# Reading a minibinder's interface with a carboxypeptidase regulatory-like domain protein

The target is a carboxypeptidase regulatory-like domain-containing protein from a Planctomycetota bacterium, or possibly one domain of it. Its site combines strands bearing hydrophobic side chains with loops rich in charged residues.

Target sequence: MRSRLAPVASVLAACLLLTGCQRIANVSGTVRVDGKPAKGLIVVFDPQATDAPRGVATTEGDGRYTVRRLGPGAKSGVPIGSYAVKVMADADNPASPKVPASYASGSALSFEVKGGGNTFDIDISNK

Starting minibinder, 79 residues: GKEVPVRTYDDATGKPIGKPQSATYDAKTESVTLKDGTPLYLYDKSTDKKNKTYVFDGATKKSKIPNVFVKVDKKALEQ

The two are predicted to dock like this:
Amino acid sequence: MRSRLAPVASVLAACLLLTGCQRIANVSGTVRVDGKPAKGLIVVFDPQATDAPRGVATTEGDGRYTVRRLGPGAKSGVPIGSYAVKVMADADNPASPKVPASYASGSALSFEVKGGGNTFDIDISNK
Amino acid sequence: GKEVPVRTYDDATGKPIGKPQSATYDAKTESVTLKDGTPLYLYDKSTDKKNKTYVFDGATKKSKIPNVFVKVDKKALEQ
């Protein structure tokens, strides 16, 4: 009787380990700088897994961003997992808001992407 | 692929570094390959018509050696 349950558990674990199926989830949010929505900022989602795709977005006029994963072709969303998050000003865009360097290199921002929709709002203070 | 000039930026700070370099563009994969063989992929910013450049970056942490992203003038890819 006990052997029936063990095979089912083993199959589920093996599927998680052996499948190349990565669950993709959408990530969006709003970036504010000193309380105001900020356009033209680059948001980077760096996965903890070294072989998972990175996510990138640029904030729009209302400060909103939608994450796309890097790689061949344009693809929405990123795999489920843990991410370090960076925010950078666009050095070539004079309208890009100033962002403290602490949000880029050595950023302490992190986010866990889960199944379904994900929203990550980022509030940046220059003070 | 086509050789195009790229401007190089520090991935950690977003600030420009060095002088323009040459990279090989492949339209099928929407990528540029740096001299060291590193592939960088097009970052799609389709909503900003005023943006005169395409941005390319590494797809994974493994492909972020060196830790740079690059920009290519859109006109350089029209030929």

At the outset, binder Tyr43 rests against target Val56 and Leu70, and binder Asp57 pairs with target Arg54. The binder loop from Gly58 to Lys62 hydrogen-bonds to target Thr50 and Arg54, while binder Lys71 meets target Asp90 and Asp92.

Every structure and every effect on binding here is computed, not measured. Each step makes substitutions in the template, the best design so far, and is judged against it.

## Step 1: V55K

Is the V55K variant predicted to bind the target more strongly?

Result: No, it is predicted to bind far more weakly. Binder Val55 sits on a strand and has no steady contact with the target. The lysine variant cannot be placed reliably, so contacts do not explain the loss. The starting design remains the template.

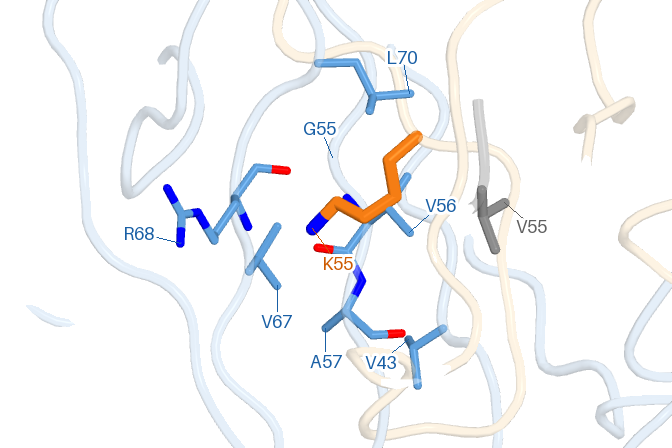
V55K is overlaid on the earlier pose near target Val56, Arg68 and Leu70, with the old side chain gray, the new one orange and target residues blue. Here and below, any dashes link polar atoms that lie close in one sampled model; the text counts only contacts that most of the models share.

## Step 2: Y43I and D57L

Would you class the variant with Y43I and D57L as affinity-enhancing, affinity-reducing or neutral?

Result: Strongly affinity-enhancing, by prediction. In a binder loop, Ile43 keeps the tyrosine's contacts with target Val56 and Leu70 and adds target Ile42. On a binder strand, Leu57 trades a salt bridge to target Arg54 for packing against target Val44, Arg54 and Leu70. This largely nonpolar patch probably suits aliphatic side chains, though neither substitution can take sole credit. Both enter the template.

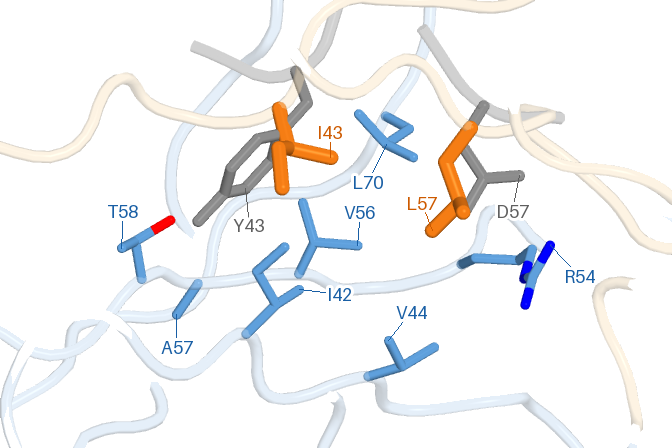
Y43I and D57L are shown with target Ile42, Val44, Arg54, Val56 and Leu70.

## Step 3: T47Q and L57Y

Would you expect T47Q with L57Y to loosen the binder's hold?

Result: Yes, the modelled hold loosens greatly. In the template, loop residue Thr47 only grazes target Lys39, whereas Leu57 lies on the hydrophobic patch. Tyrosine may be too bulky there, but the variant has no dependable pose to support that idea. Neither substitution is kept.

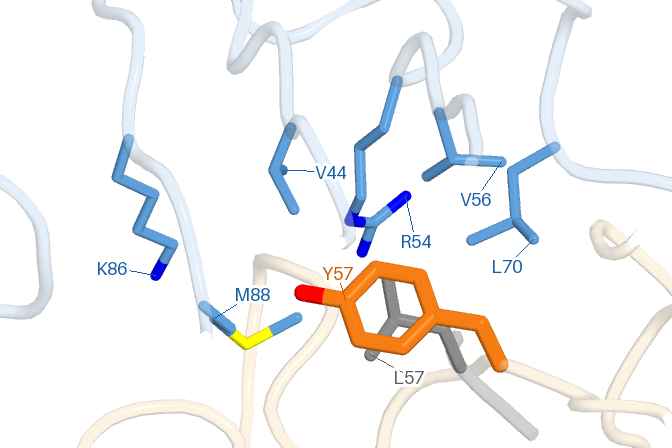
L57Y is shown with target Val44, Arg54 and Leu70.

## Step 4: S46E, N51K and G58P

Is the effect of S46E, N51K and G58P on affinity positive, negative or null?

Result: Positive, as computed. All three lie in binder loops. Lys51 forms a salt bridge with target Asp90, which asparagine only brushed, and the Pro58 backbone hydrogen-bonds to target Arg54. Glu46 gives up serine's faint contacts. Charge pairing and a stiffer loop may both help, but their shares are unresolved. All three join the template.

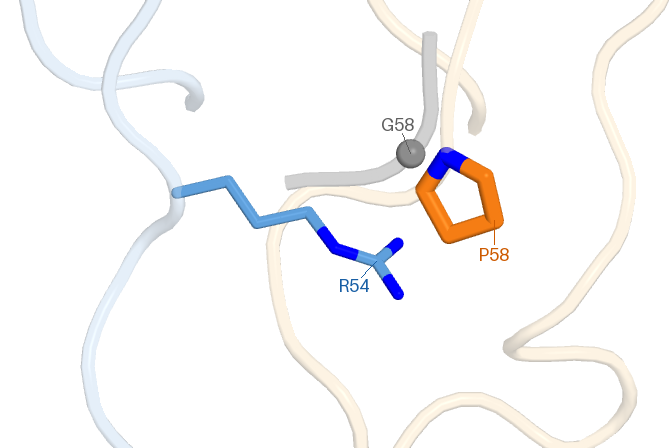
G58P is shown beside target Arg54.

## Step 5: K50E and K52Q

In which direction do K50E and K52Q shift affinity?

Result: Downward; predicted affinity drops. Both binder loop positions only skim the target loop running from Asp92 to Ala95, before and after, while binder Asp48 loses its hydrogen bond to target Asn93. Making the binder more negative beside an acidic region is a plausible cause. The template stands.

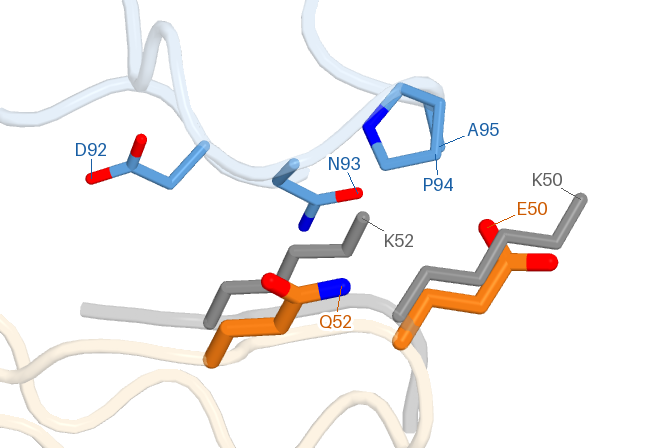
K50E and K52Q are shown with target Asp92, Asn93, Pro94 and Ala95.

## Step 6: D48T and T60W

Is the variant with D48T and T60W predicted to bind more strongly?

Result: No, much weaker binding is predicted. Binder Thr48 lacks the aspartate's hydrogen bond to target Asn93. In another binder loop, Thr60 fits against target Asp51 and Ala52, but Trp60 lies on target Pro53, and neighboring binder Lys61 loses its backbone bond to target Thr50. The large ring may displace this loop, although either substitution could contribute. Both are dropped.

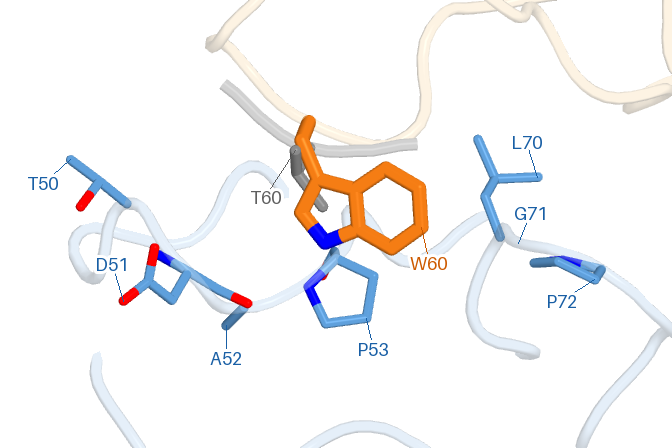
T60W is shown with target Asp51, Ala52 and Pro53.

## Step 7: K71R

Is K71R affinity-enhancing, affinity-reducing or neutral?

Result: Sharply affinity-reducing in the prediction. Lysine and arginine at this binder strand position both form a salt bridge with target Asp92. Binder Lys45 loses a backbone hydrogen bond to target Thr58, but the contacts do not readily explain so large a fall. Lys71 stays.

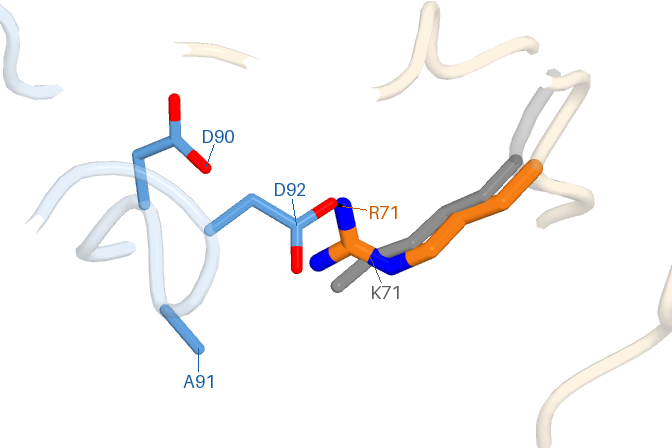
K71R is shown with target Asp90, Ala91 and Asp92.

## Step 8: A59T, T60W and K62H

Would you expect A59T, T60W and K62H to loosen the hold?

Result: Yes, the predicted hold is far looser. Binder Ala59 and Lys62 pair backbone to backbone with target Arg54 and Thr50, respectively. Their replacements lose both bonds, binder Trp60 leaves target Asp51 and Ala52, and the binder shifts position. The loop seems unable to lie close with these side chains, so the template is retained.

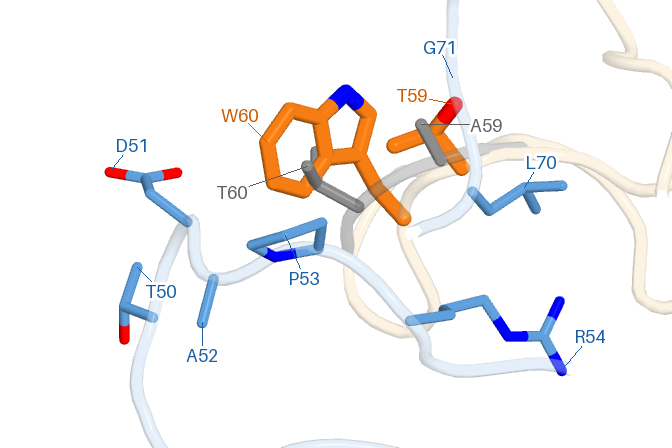
T60W and A59T are shown with target Thr50 through Arg54 and Leu70.

## Step 9: T47F

Does T47F have a positive, negative or null effect on affinity?

Result: Negative, by prediction. Binder Thr47 now lies against target Lys39 and Gly40, with a backbone hydrogen bond to Lys39. Phenylalanine contacts target Thr58 instead, and binder Lys45 and Asp48 lose their hydrogen bonds to the target. Contacts gained elsewhere apparently do not repay the disturbance to this loop. Thr47 stays.

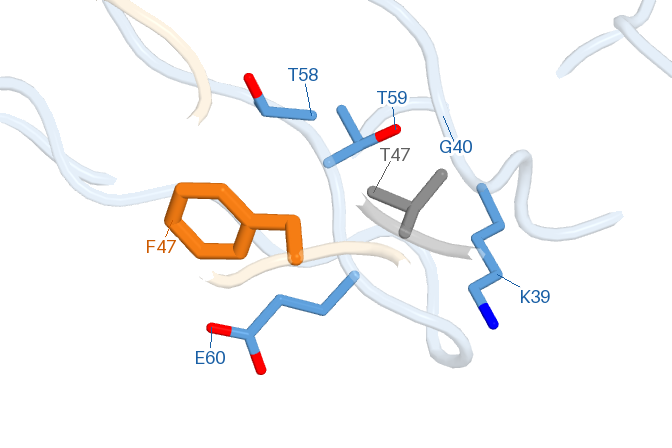
T47F is shown with target Lys39, Gly40 and Thr58.

## Step 10: D44N, A59D and P66L

Which way do D44N, A59D and P66L move affinity?

Result: Steeply downward, as modelled. Among these binder loop residues, Asn44 still touches target Ile42, and Asp59 keeps alanine's contacts, but Leu66 loses proline's backbone hydrogen bond to target Arg54. Asp59 also puts a charge against nonpolar target Leu70, which may be costly, though it is not tested alone. None is carried forward.

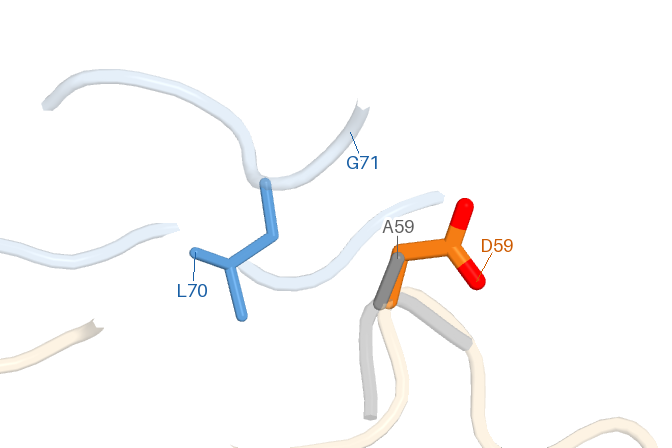
A59D is shown with target Leu70 and Gly71.

## Step 11: V55K

On the present template, is V55K predicted to strengthen binding?

Result: Yes, stronger binding is predicted. Where binder Val55 has no lasting contact, Lys55 reaches from its strand to form a salt bridge with target Asp90. Binder Lys45 also gains one with target Glu60. The same substitution fares badly in step 1, so the intervening changes may have settled the binder where lysine can find a partner. Lys55 enters the template.

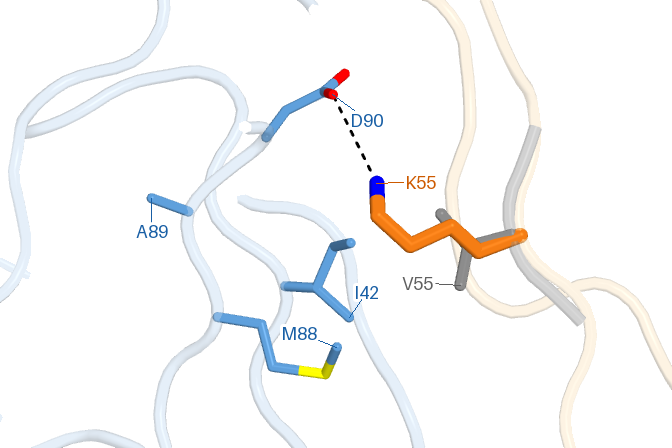
V55K is shown with target Ile42, Met88 and Asp90.

## Step 12: K61G

How would you classify K61G: affinity-enhancing, affinity-reducing or neutral?

Result: Affinity-reducing, by a large computed margin. Binder Lys61 hydrogen-bonds to the backbone of target Pro47 and lies along target Thr50. Glycine preserves the backbone pairing with Thr50 but loses both of those contacts, suggesting that the side chain itself helps anchor the loop. Lys61 stays.

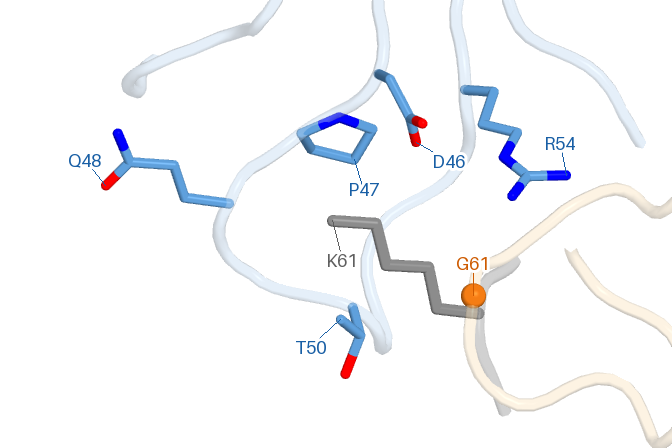
K61G is shown with target Asp46, Pro47 and Thr50.

## Step 13: T60H

Should T60H loosen the binder's hold?

Result: Yes, the computed hold weakens greatly. Histidine in this binder loop contacts target Ala52 and Pro53 in place of threonine's Asp51 and Ala52, and binder Lys45 loses its contacts with target Thr58 and Glu60. Taken with the tryptophan variants, this suggests that a ring fits poorly here. Thr60 stays.

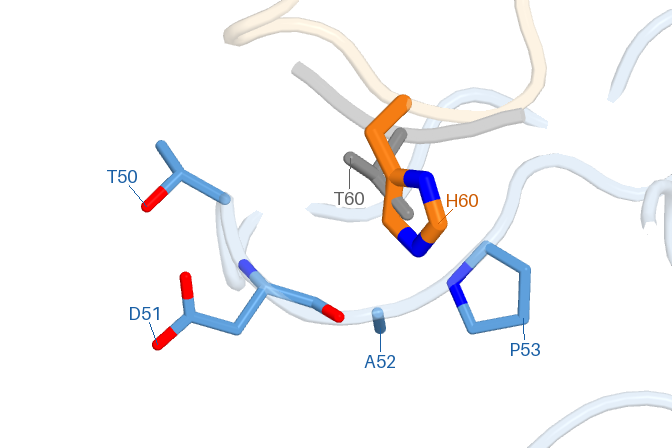
T60H is shown with target Thr50, Asp51, Ala52 and Pro53.

## Step 14: I43V, K50V and A59V

Is the combined effect of I43V, K50V and A59V positive, negative or null?

Result: Strongly negative for predicted affinity. All are binder loop positions. The shorter Val43 retains target Val56 and Leu70 but no longer reaches target Ile42 or Met88. Val50 still touches target Pro94, and Val59 adds target Pro53 to alanine's contacts. Thinner hydrophobic packing is one possible cause, alongside lost charge at 50 and added bulk at 59. The template is unchanged.

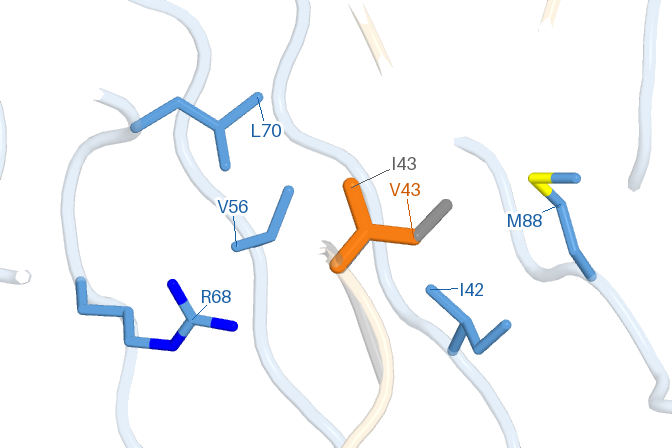
I43V is shown with target Ile42, Val56, Leu70 and Met88.

## Step 15: K61S

In which direction would K61S shift affinity?

Result: Downward; affinity is expected to fall a long way. Binder Ser61 only grazes target Thr50 and Arg54, losing lysine's hydrogen bonds to target Pro47 and Thr50. Like glycine, serine probably lacks the reach, and perhaps the charge, that this position needs. It is not kept.

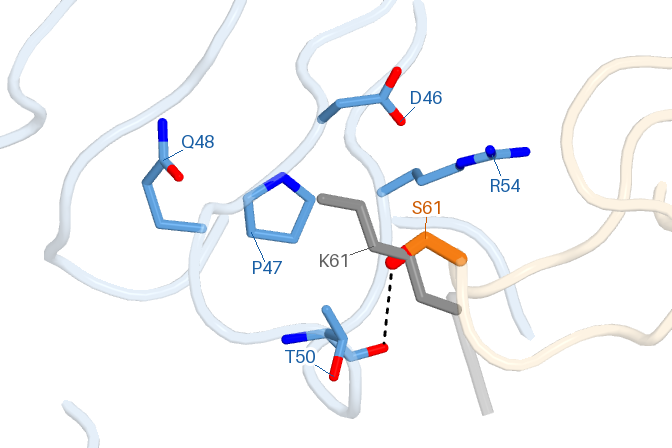
K61S is shown with target Pro47, Thr50 and Arg54.

## Step 16: R7K, T29N and T47F

Is the variant with R7K, T29N and T47F predicted to bind more strongly?

Result: No, it is predicted to bind more weakly. Binder strand position 7 has no stable target contact either way. Binder loop residue Asn29 stays against target Pro72 and adds a hydrogen bond to the backbone of target Gly73. Binder Phe47 touches target Gly40 and Asn93 but again loses the bond to target Lys39. Given step 9, T47F could explain the decline. The template stands.

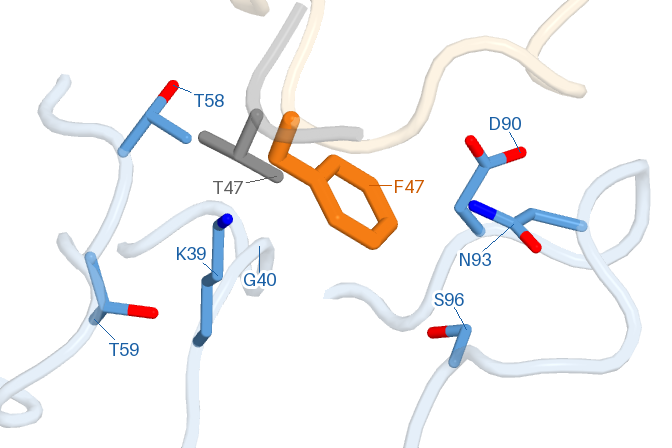
T47F is shown with target Lys39, Gly40 and Asn93.

## Step 17: D48N, K55E and L57H

Are D48N, K55E and L57H together affinity-enhancing, affinity-reducing or neutral?

Result: Heavily affinity-reducing, as modelled. Binder Asn48 loses the hydrogen bond to target Asn93, binder Glu55 loses the salt bridge to target Asp90, and binder His57 only brushes target Arg54 and Leu70, where leucine packs. Reversed charge and a polar ring on the hydrophobic patch are both plausible costs, but they cannot be separated. None is kept.

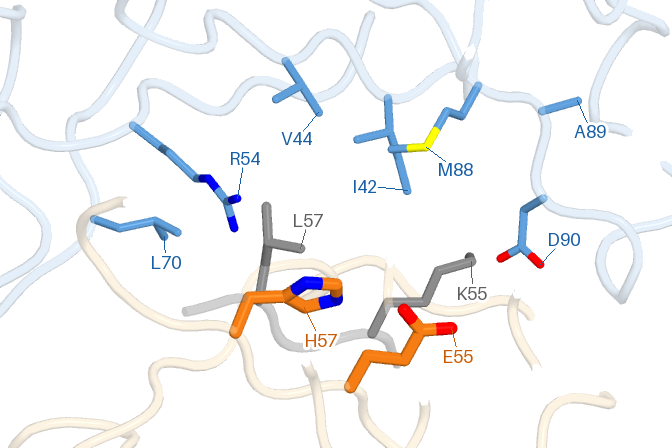
L57H and K55E are shown with target Arg54, Leu70, Met88 and Asp90.

## Step 18: D11A, L42Y and T60D

Would you expect D11A, L42Y and T60D to loosen the hold?

Result: Yes, a far looser hold is predicted. Binder loop residue Ala11 exchanges a salt bridge with target Lys86 for contact with target Met88. Binder strand residue Tyr42 loses the backbone hydrogen bond to target Arg68. Binder Asp60 leaves target Asp51 and Ala52, perhaps through charge repulsion, but the whole binder shifts, which obscures individual effects. The template is retained.

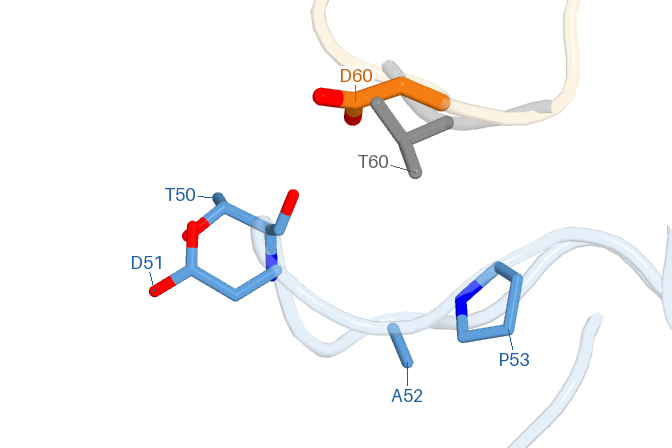
T60D is shown with target Thr50, Asp51, Ala52 and Pro53.

## What this target wants from a binder

The best design is the template from step 11, carrying Y43I, S46E, N51K, V55K, D57L and G58P. It is predicted to bind far better than the start, and its interface is modelled with confidence.

Its sequence: GKEVPVRTYDDATGKPIGKPQSATYDAKTESVTLKDGTPLYLIDKETDKKKKTYKFLPATKKSKIPNVFVKVDKKALEQ

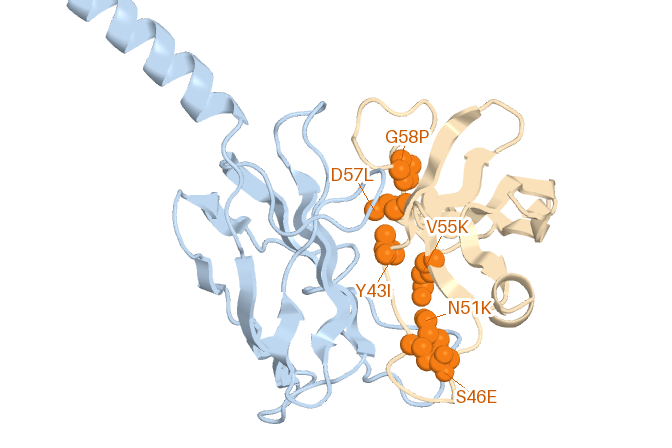
The whole complex is shown with the target pale blue, the binder pale orange and side chains that differ from the start as orange spheres.

The predictions favor aliphatic side chains over the target's hydrophobic patch of Ile42, Val56, Leu70 and Met88. Binder Ile43 and Leu57 provide them. Variants with valine at 43, or tyrosine or histidine at 57, fare much worse, although each carries other substitutions.

They also favor a binder loop, Pro58 to Lys62, lying close enough to hydrogen-bond with target Thr50 and Arg54. Single substitutions support compact Thr60 and long, positively charged Lys61, while the case for small Ala59 rests on combined changes. In the other main binder loop, Thr47 is preferred to phenylalanine.

Facing target Asp90 and Asp92, the predictions favor lysines at binder positions 51, 55 and 71. Lys51 is never tested alone, Lys55 helps only on the later template, and arginine does not stand in for Lys71 despite its matching charge.

The changes to avoid, by these predictions, are rings at binder positions 47 and 60, short side chains at 61 and, less certainly, acidic residues at 50, 55, 59 and 60.